Refining a minibinder against a DUF3126 family protein

A phenylalanine stands out on one strand of the target, a DUF3126 family protein from Candidatus Puniceispirillum sp., offering an aromatic ring in a largely acidic neighborhood. The partner was a 91-residue minibinder. Every structure and binding outcome here was computed, and none was measured.

Target sequence: MNASETAKVQRYLRQRFGNNKLSIARRENKEDSADLMLEDEFIGVVFQDNEDGETCYHVQISILEEDLEDIV

Starting binder: MSVLDRALEVFLEFARIFRSKGIEATVTRESDGSVTRDIIAYIDPKTGKRIDFEATVDASLSEAEKRRRLELEERGLKRLLAIALFLLRNQ

That phenylalanine was target F42. The binder met it with F53 on its third strand and with R79 and L80 on its second helix. A script chose substitutions at each step and applied them to the template, the best design so far. Below, residues belong to the binder unless labeled as the target's.

Step 1 was D44→K + R67→A + E74→I + G76→A. Helical G76 grazed target F42, and the others made no lasting contact. At first pass, the set was predicted to help binding, and it became the template. A76 now rested against target F42, and K44, on the second strand, reached target E51. A methyl group beside the ring and a positive charge near an acid both plausibly helped, though neither was tested alone.

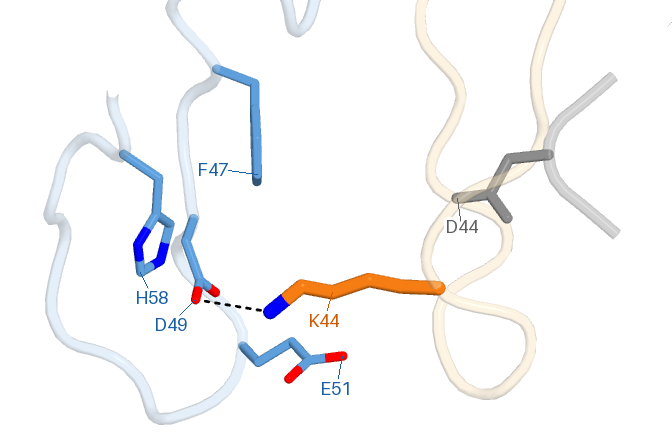
D44→K near target F47, D49, E51 and H58, with the old side chain gray, the new one orange and target residues blue. Each close-up shows one of several predicted models, with close polar atoms joined by dashes; the discussion ignores those that don't recur across predictions.

Step 2 was K49→N + R75→E + R79→I + F86→T. K49 touched target D32, and F86 touched target Q60. R75 formed salt bridges with target E66, D67 and D70, while R79 bridged target E41 and D67 and hydrogen-bonded to the backbone of target F42. With these introduced, predicted affinity fell sharply. No reliable complex emerged. Removing both arginines and facing an acidic helix with glutamate probably spoiled the charge match.

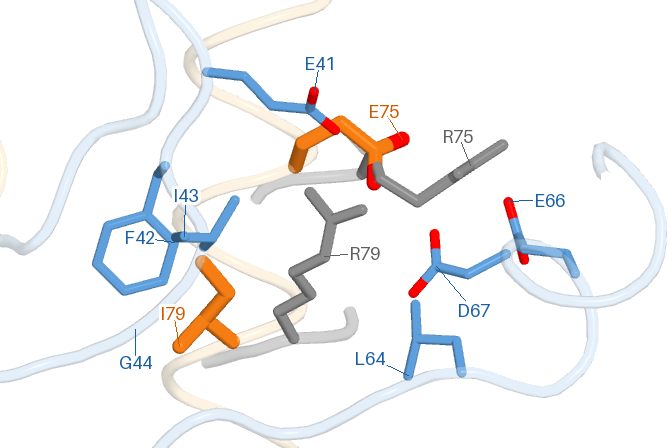
R79→I and R75→E, overlaid on the template's pose near target E41, F42, E66 and D67.

Step 3 was E54→D + R68→F + R75→F + L87→Y. E54 lay against target R27, R68 bridged target D40, R75 held the acidic helix, and L87 touched target F47. I'd call this a loser for predicted binding. D54 gained a salt bridge to target R27 and Y87 kept its contact, but F68 only skimmed target D40 and F75 settled against target E41. Uncharged rings cannot replace salt bridges, which likely outweighed the gain.

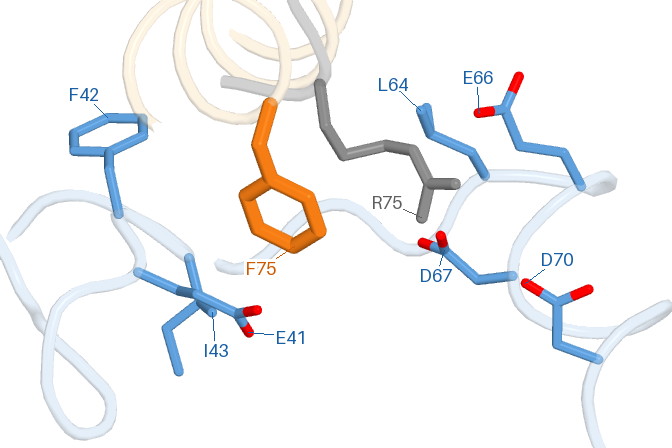
R75→F near target E41, E66, D67 and D70.

Step 4 was F53→M + L80→F. Both touched target F42, and F53 also touched target V45. Once these were introduced, the design became a weaker binder in the prediction. The pose shifted, with F80 against target R27, F42 and V45, and M53 only brushing target R27. Moving the aromatic bulk from strand to helix apparently disturbed the fit.

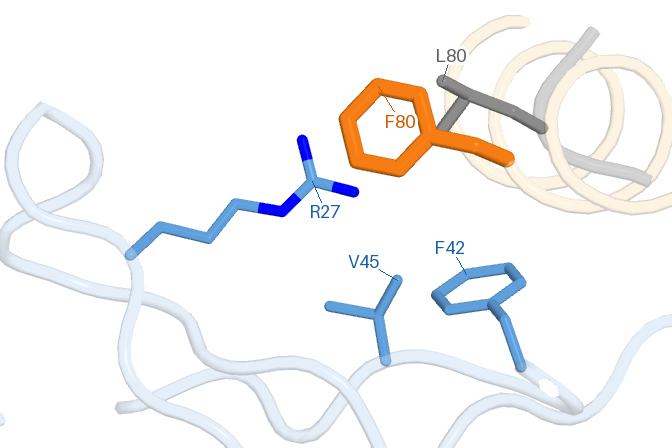
L80→F near target R27, F42 and V45.

Step 5 was I51→L + K78→P. On the third strand, I51 touched target S33, V45 and F47; helical K78 lay along target L64 and bridged target E66. A quick look suggested that the pair hurt predicted binding. L51 retained only target F47, and P78 lost the salt bridge. Proline also tends to break helices, so either substitution could have been responsible.

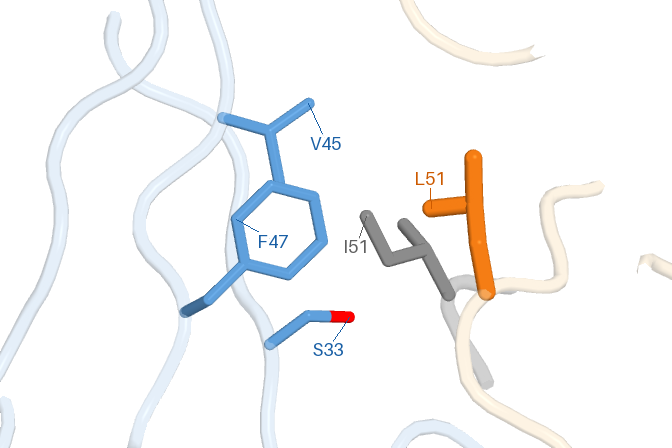
I51→L near target S33, V45 and F47.

Step 6 was D52→E + L80→I. D52 bridged target K30 and made a backbone hydrogen bond with target R27, while L80 touched target F42. With this pair in place, computed affinity dropped steeply. The binder could not be placed with confidence. Both substitutions preserved chemistry, so side-chain length or branching may have mattered.

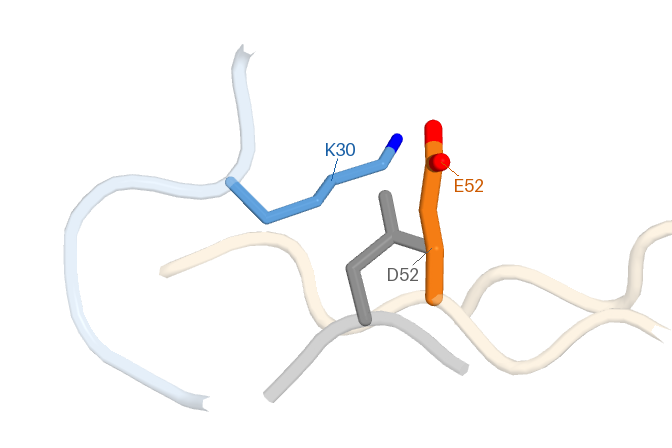
D52→E, overlaid on the template's pose near target K30.

Step 7 was T26→V + R37→I, on the first and second strands, where neither residue had a persistent target contact. I'd rate the pair a winner for predicted binding, and it was carried into the template. The new residues also stayed off the target, and F53 lost touch with target V45, so the contacts did not explain the gain. Valine and isoleucine suit strands and may have steadied the fold.

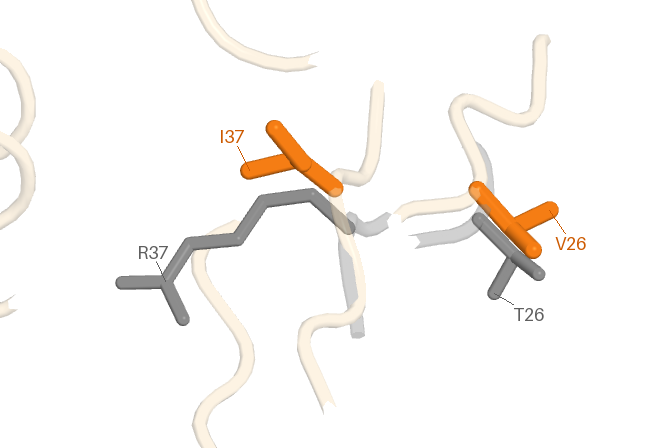
T26→V and R37→I, with no target residue close enough to draw.

Step 8 was K21→R + A64→S, on the first and second helices, both clear of the target. After these went in, the modelled binder was neither appreciably tighter nor weaker, and the template stayed. Both positions remained out of contact, as might be expected of mild substitutions outside the interface.

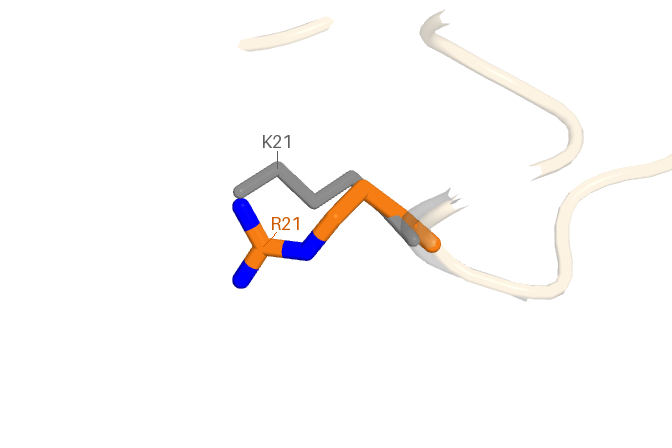
K21→R, with no target residue within drawing range.

Step 9 was A59→G + L88→R, in a loop and near the end of the second helix. Neither residue engaged the target. On a quick reading, the pair improved predicted binding, and it joined the template. The new residues made no lasting contact either, but R69 gained a hydrogen bond to the backbone of target D40, and L87 reached target Q60. Any benefit was presumably indirect.

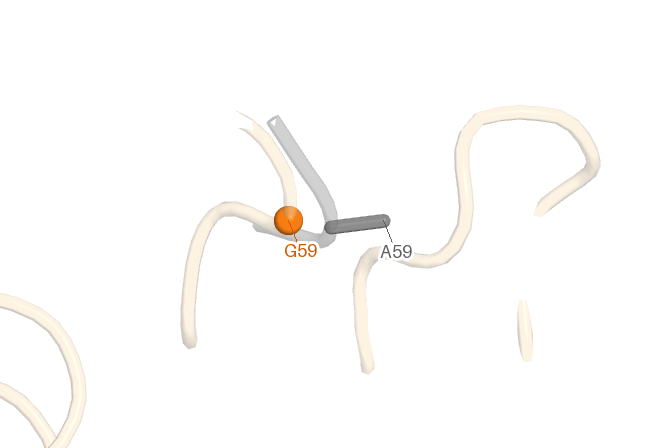
A59→G, with no target residue near enough to show.

Step 10 was I51→W + R75→Y + K78→R + I83→K. I51 touched target V45, R75 and K78 paired with the acidic helix, and I83 sat against target F42, G44, V45 and Q60. With these introduced, predicted affinity plunged. No dependable binding arrangement was found. Putting a charge on a mostly nonpolar patch was a likely cause, as were tryptophan's bulk and the loss of R75.

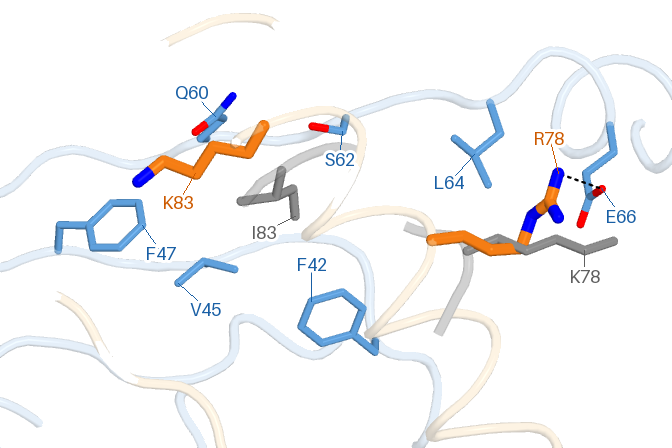
I83→K and K78→R near target F42, V45, Q60, L64 and E66.

Step 11 was R50→K + R68→P + K78→S + F86→S. R50 made a backbone hydrogen bond with target D32 but sat near the like charge of target K30. R68 and K78 bridged target D40 and E66, respectively, and F86 touched target Q60. I'd call this a heavy loser in the prediction. K50 gained a salt bridge to target D32, but P68 left the target, both serines scarcely reached it, and R69 released target D40. Lost charge pairs and a helical proline probably dominated.

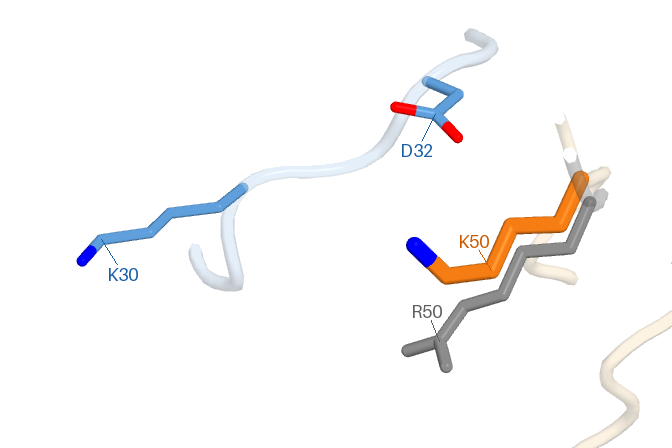
R50→K near target K30 and D32.

Step 12 was D38→S + R75→S. D38, on the second strand, was away from the target, while R75 bridged target E66, D67 and D70. Once the serines were in, the design was predicted to bind more weakly. Neither held on to the target, and K78 and R79 slipped off target L64. This pointed most directly to the value of R75's reach and charge, although D38→S could have contributed.

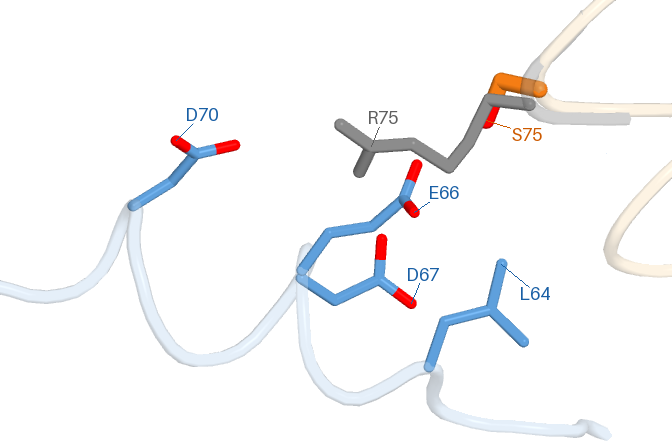
R75→S near target L64, E66, D67 and D70.

Step 13 was L72→Q + K78→L. L72 rested on target E41, and K78 spanned target L64 and E66. A quick pass predicted severe harm to binding. The complex had no trustworthy geometry. Leucine could mimic lysine's greasy stem but not its charged tip, and glutamine may have weakened the packing at position 72.

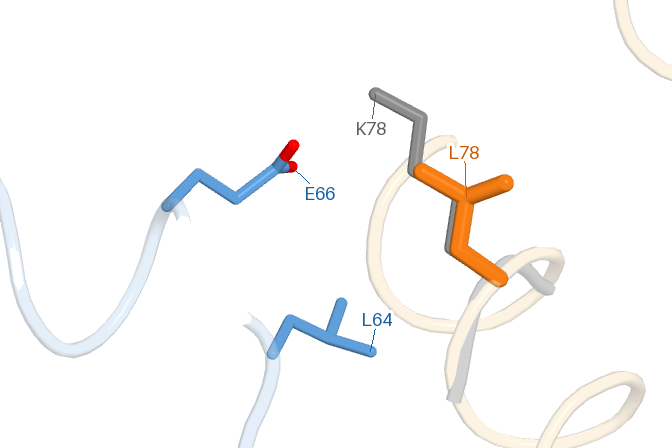
K78→L near target L64 and E66.

Step 14 was F53→E + R79→Y. F53 touched target D35 and F42, while R79 lay across target F42 and L64 and bridged target E41 and D67. With these introduced, modelled affinity fell a long way. The binder's placement became uncertain. Glutamate would probably be repelled by target D35, and tyrosine could not supply arginine's salt bridges.

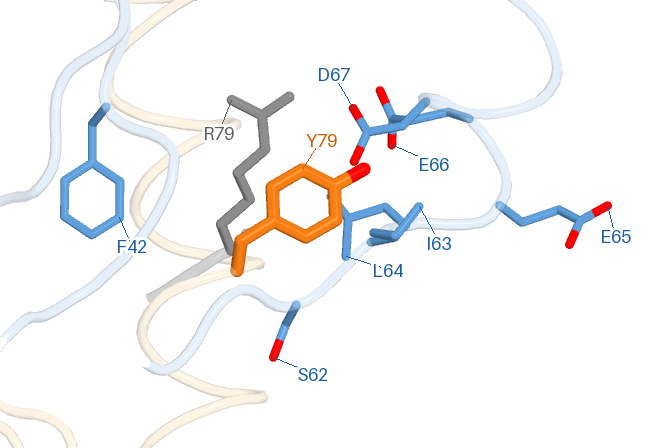
R79→Y, overlaid on the template's pose near target F42, L64, E66 and D67.

Step 15 was R75→Y + A82→T. R75 paired with the acidic helix, and A82 lightly touched target S62 and L64. I'd judge this a loser for predicted binding, by a wide margin. T82 hydrogen-bonded to target S62, but Y75 merely leaned on target E66, and I83 lost target F42. The new hydrogen bond apparently could not make up for the missing salt bridges and packing.

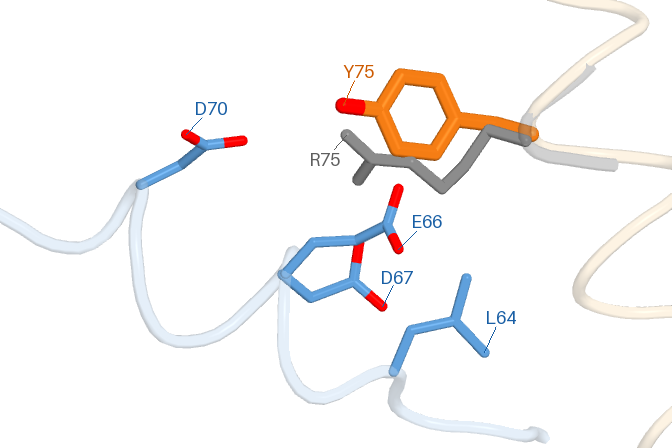
R75→Y near target L64, E66, D67 and D70.

Step 16 was D38→Q + E54→A + R68→L + L87→Y. D38 was out of contact, E54 brushed target R27, R68 bridged target D40, and L87 touched target F47 and Q60. Once these were made, the design became a much weaker predicted binder. Y87 hydrogen-bonded to target Q60, as did the backbone of A54 to target R27. However, L68 left target D40, D52 lost its bridge to target K30, and I83 came off target F42, losses that likely mattered more.

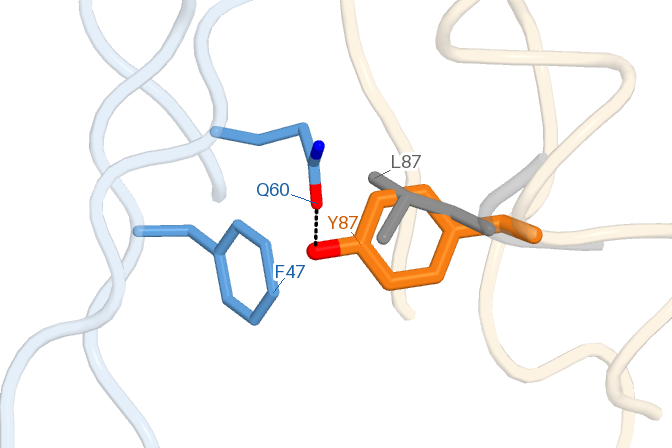
L87→Y near target F47 and Q60.

Step 17 was I51→P + F86→Q. I51 touched target V45, and F86 touched target Q60. In brief, the pair was predicted to hurt binding badly. P51 made a backbone hydrogen bond with target N29 instead, K49 lost target F47 and Q48, and Q86 hardly reached target Q60. Proline probably distorted the third strand, and glutamine lacked the ring's broad surface.

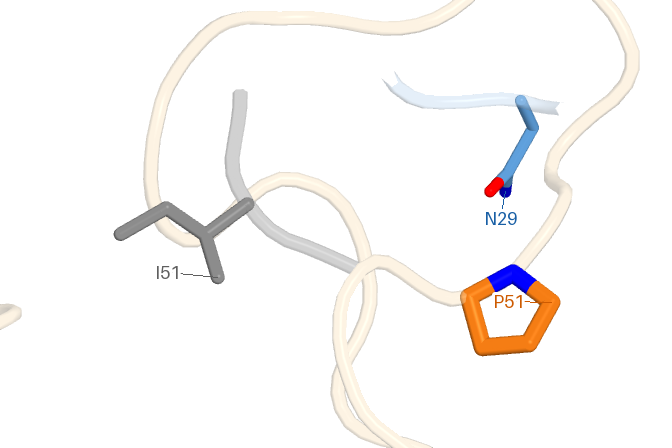
I51→P near target N29, with the earlier binder overlaid on the new pose.

The best design came from step 9 and carried T26→V + R37→I + D44→K + A59→G + R67→A + E74→I + G76→A + L88→R. It was predicted to bind far better than the start, with a confidently modelled interface.

Final binder: MSVLDRALEVFLEFARIFRSKGIEAVVTRESDGSVTIDIIAYIKPKTGKRIDFEATVDGSLSEAEKARRLELEIRALKRLLAIALFLRRNQ

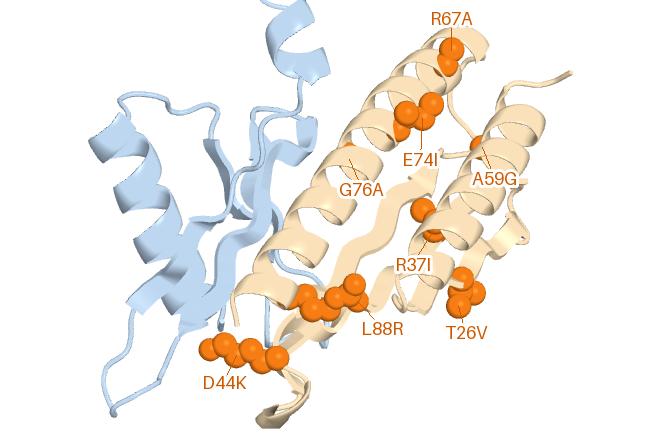
The final complex, with the target pale blue, the binder pale orange and side chains that differ from the start as orange spheres.

For this target, the predictions favored a close-fitting nonpolar center. F53, A76, L80 and I83 surrounded target F42, I51 covered target V45, and F86 and L87 extended the contact to target Q60, with L87 also on target F47. Around that center they favored long, positive side chains: R68 and R69 for target D40, R75 for target E66, D67 and D70, K78 for target E66, R79 for target E41 and D67, and K44 for target E51. Opposite target K30, they favored the short acid D52.

The predictions argued against removing those charges, putting charge at 53 or 83, reshaping 51 or 80, and placing proline in the contacting strand or helix. Because substitutions came in groups, these lessons are inferences. The gains came from keeping the main contacts while changing positions that had little or no hold on the target.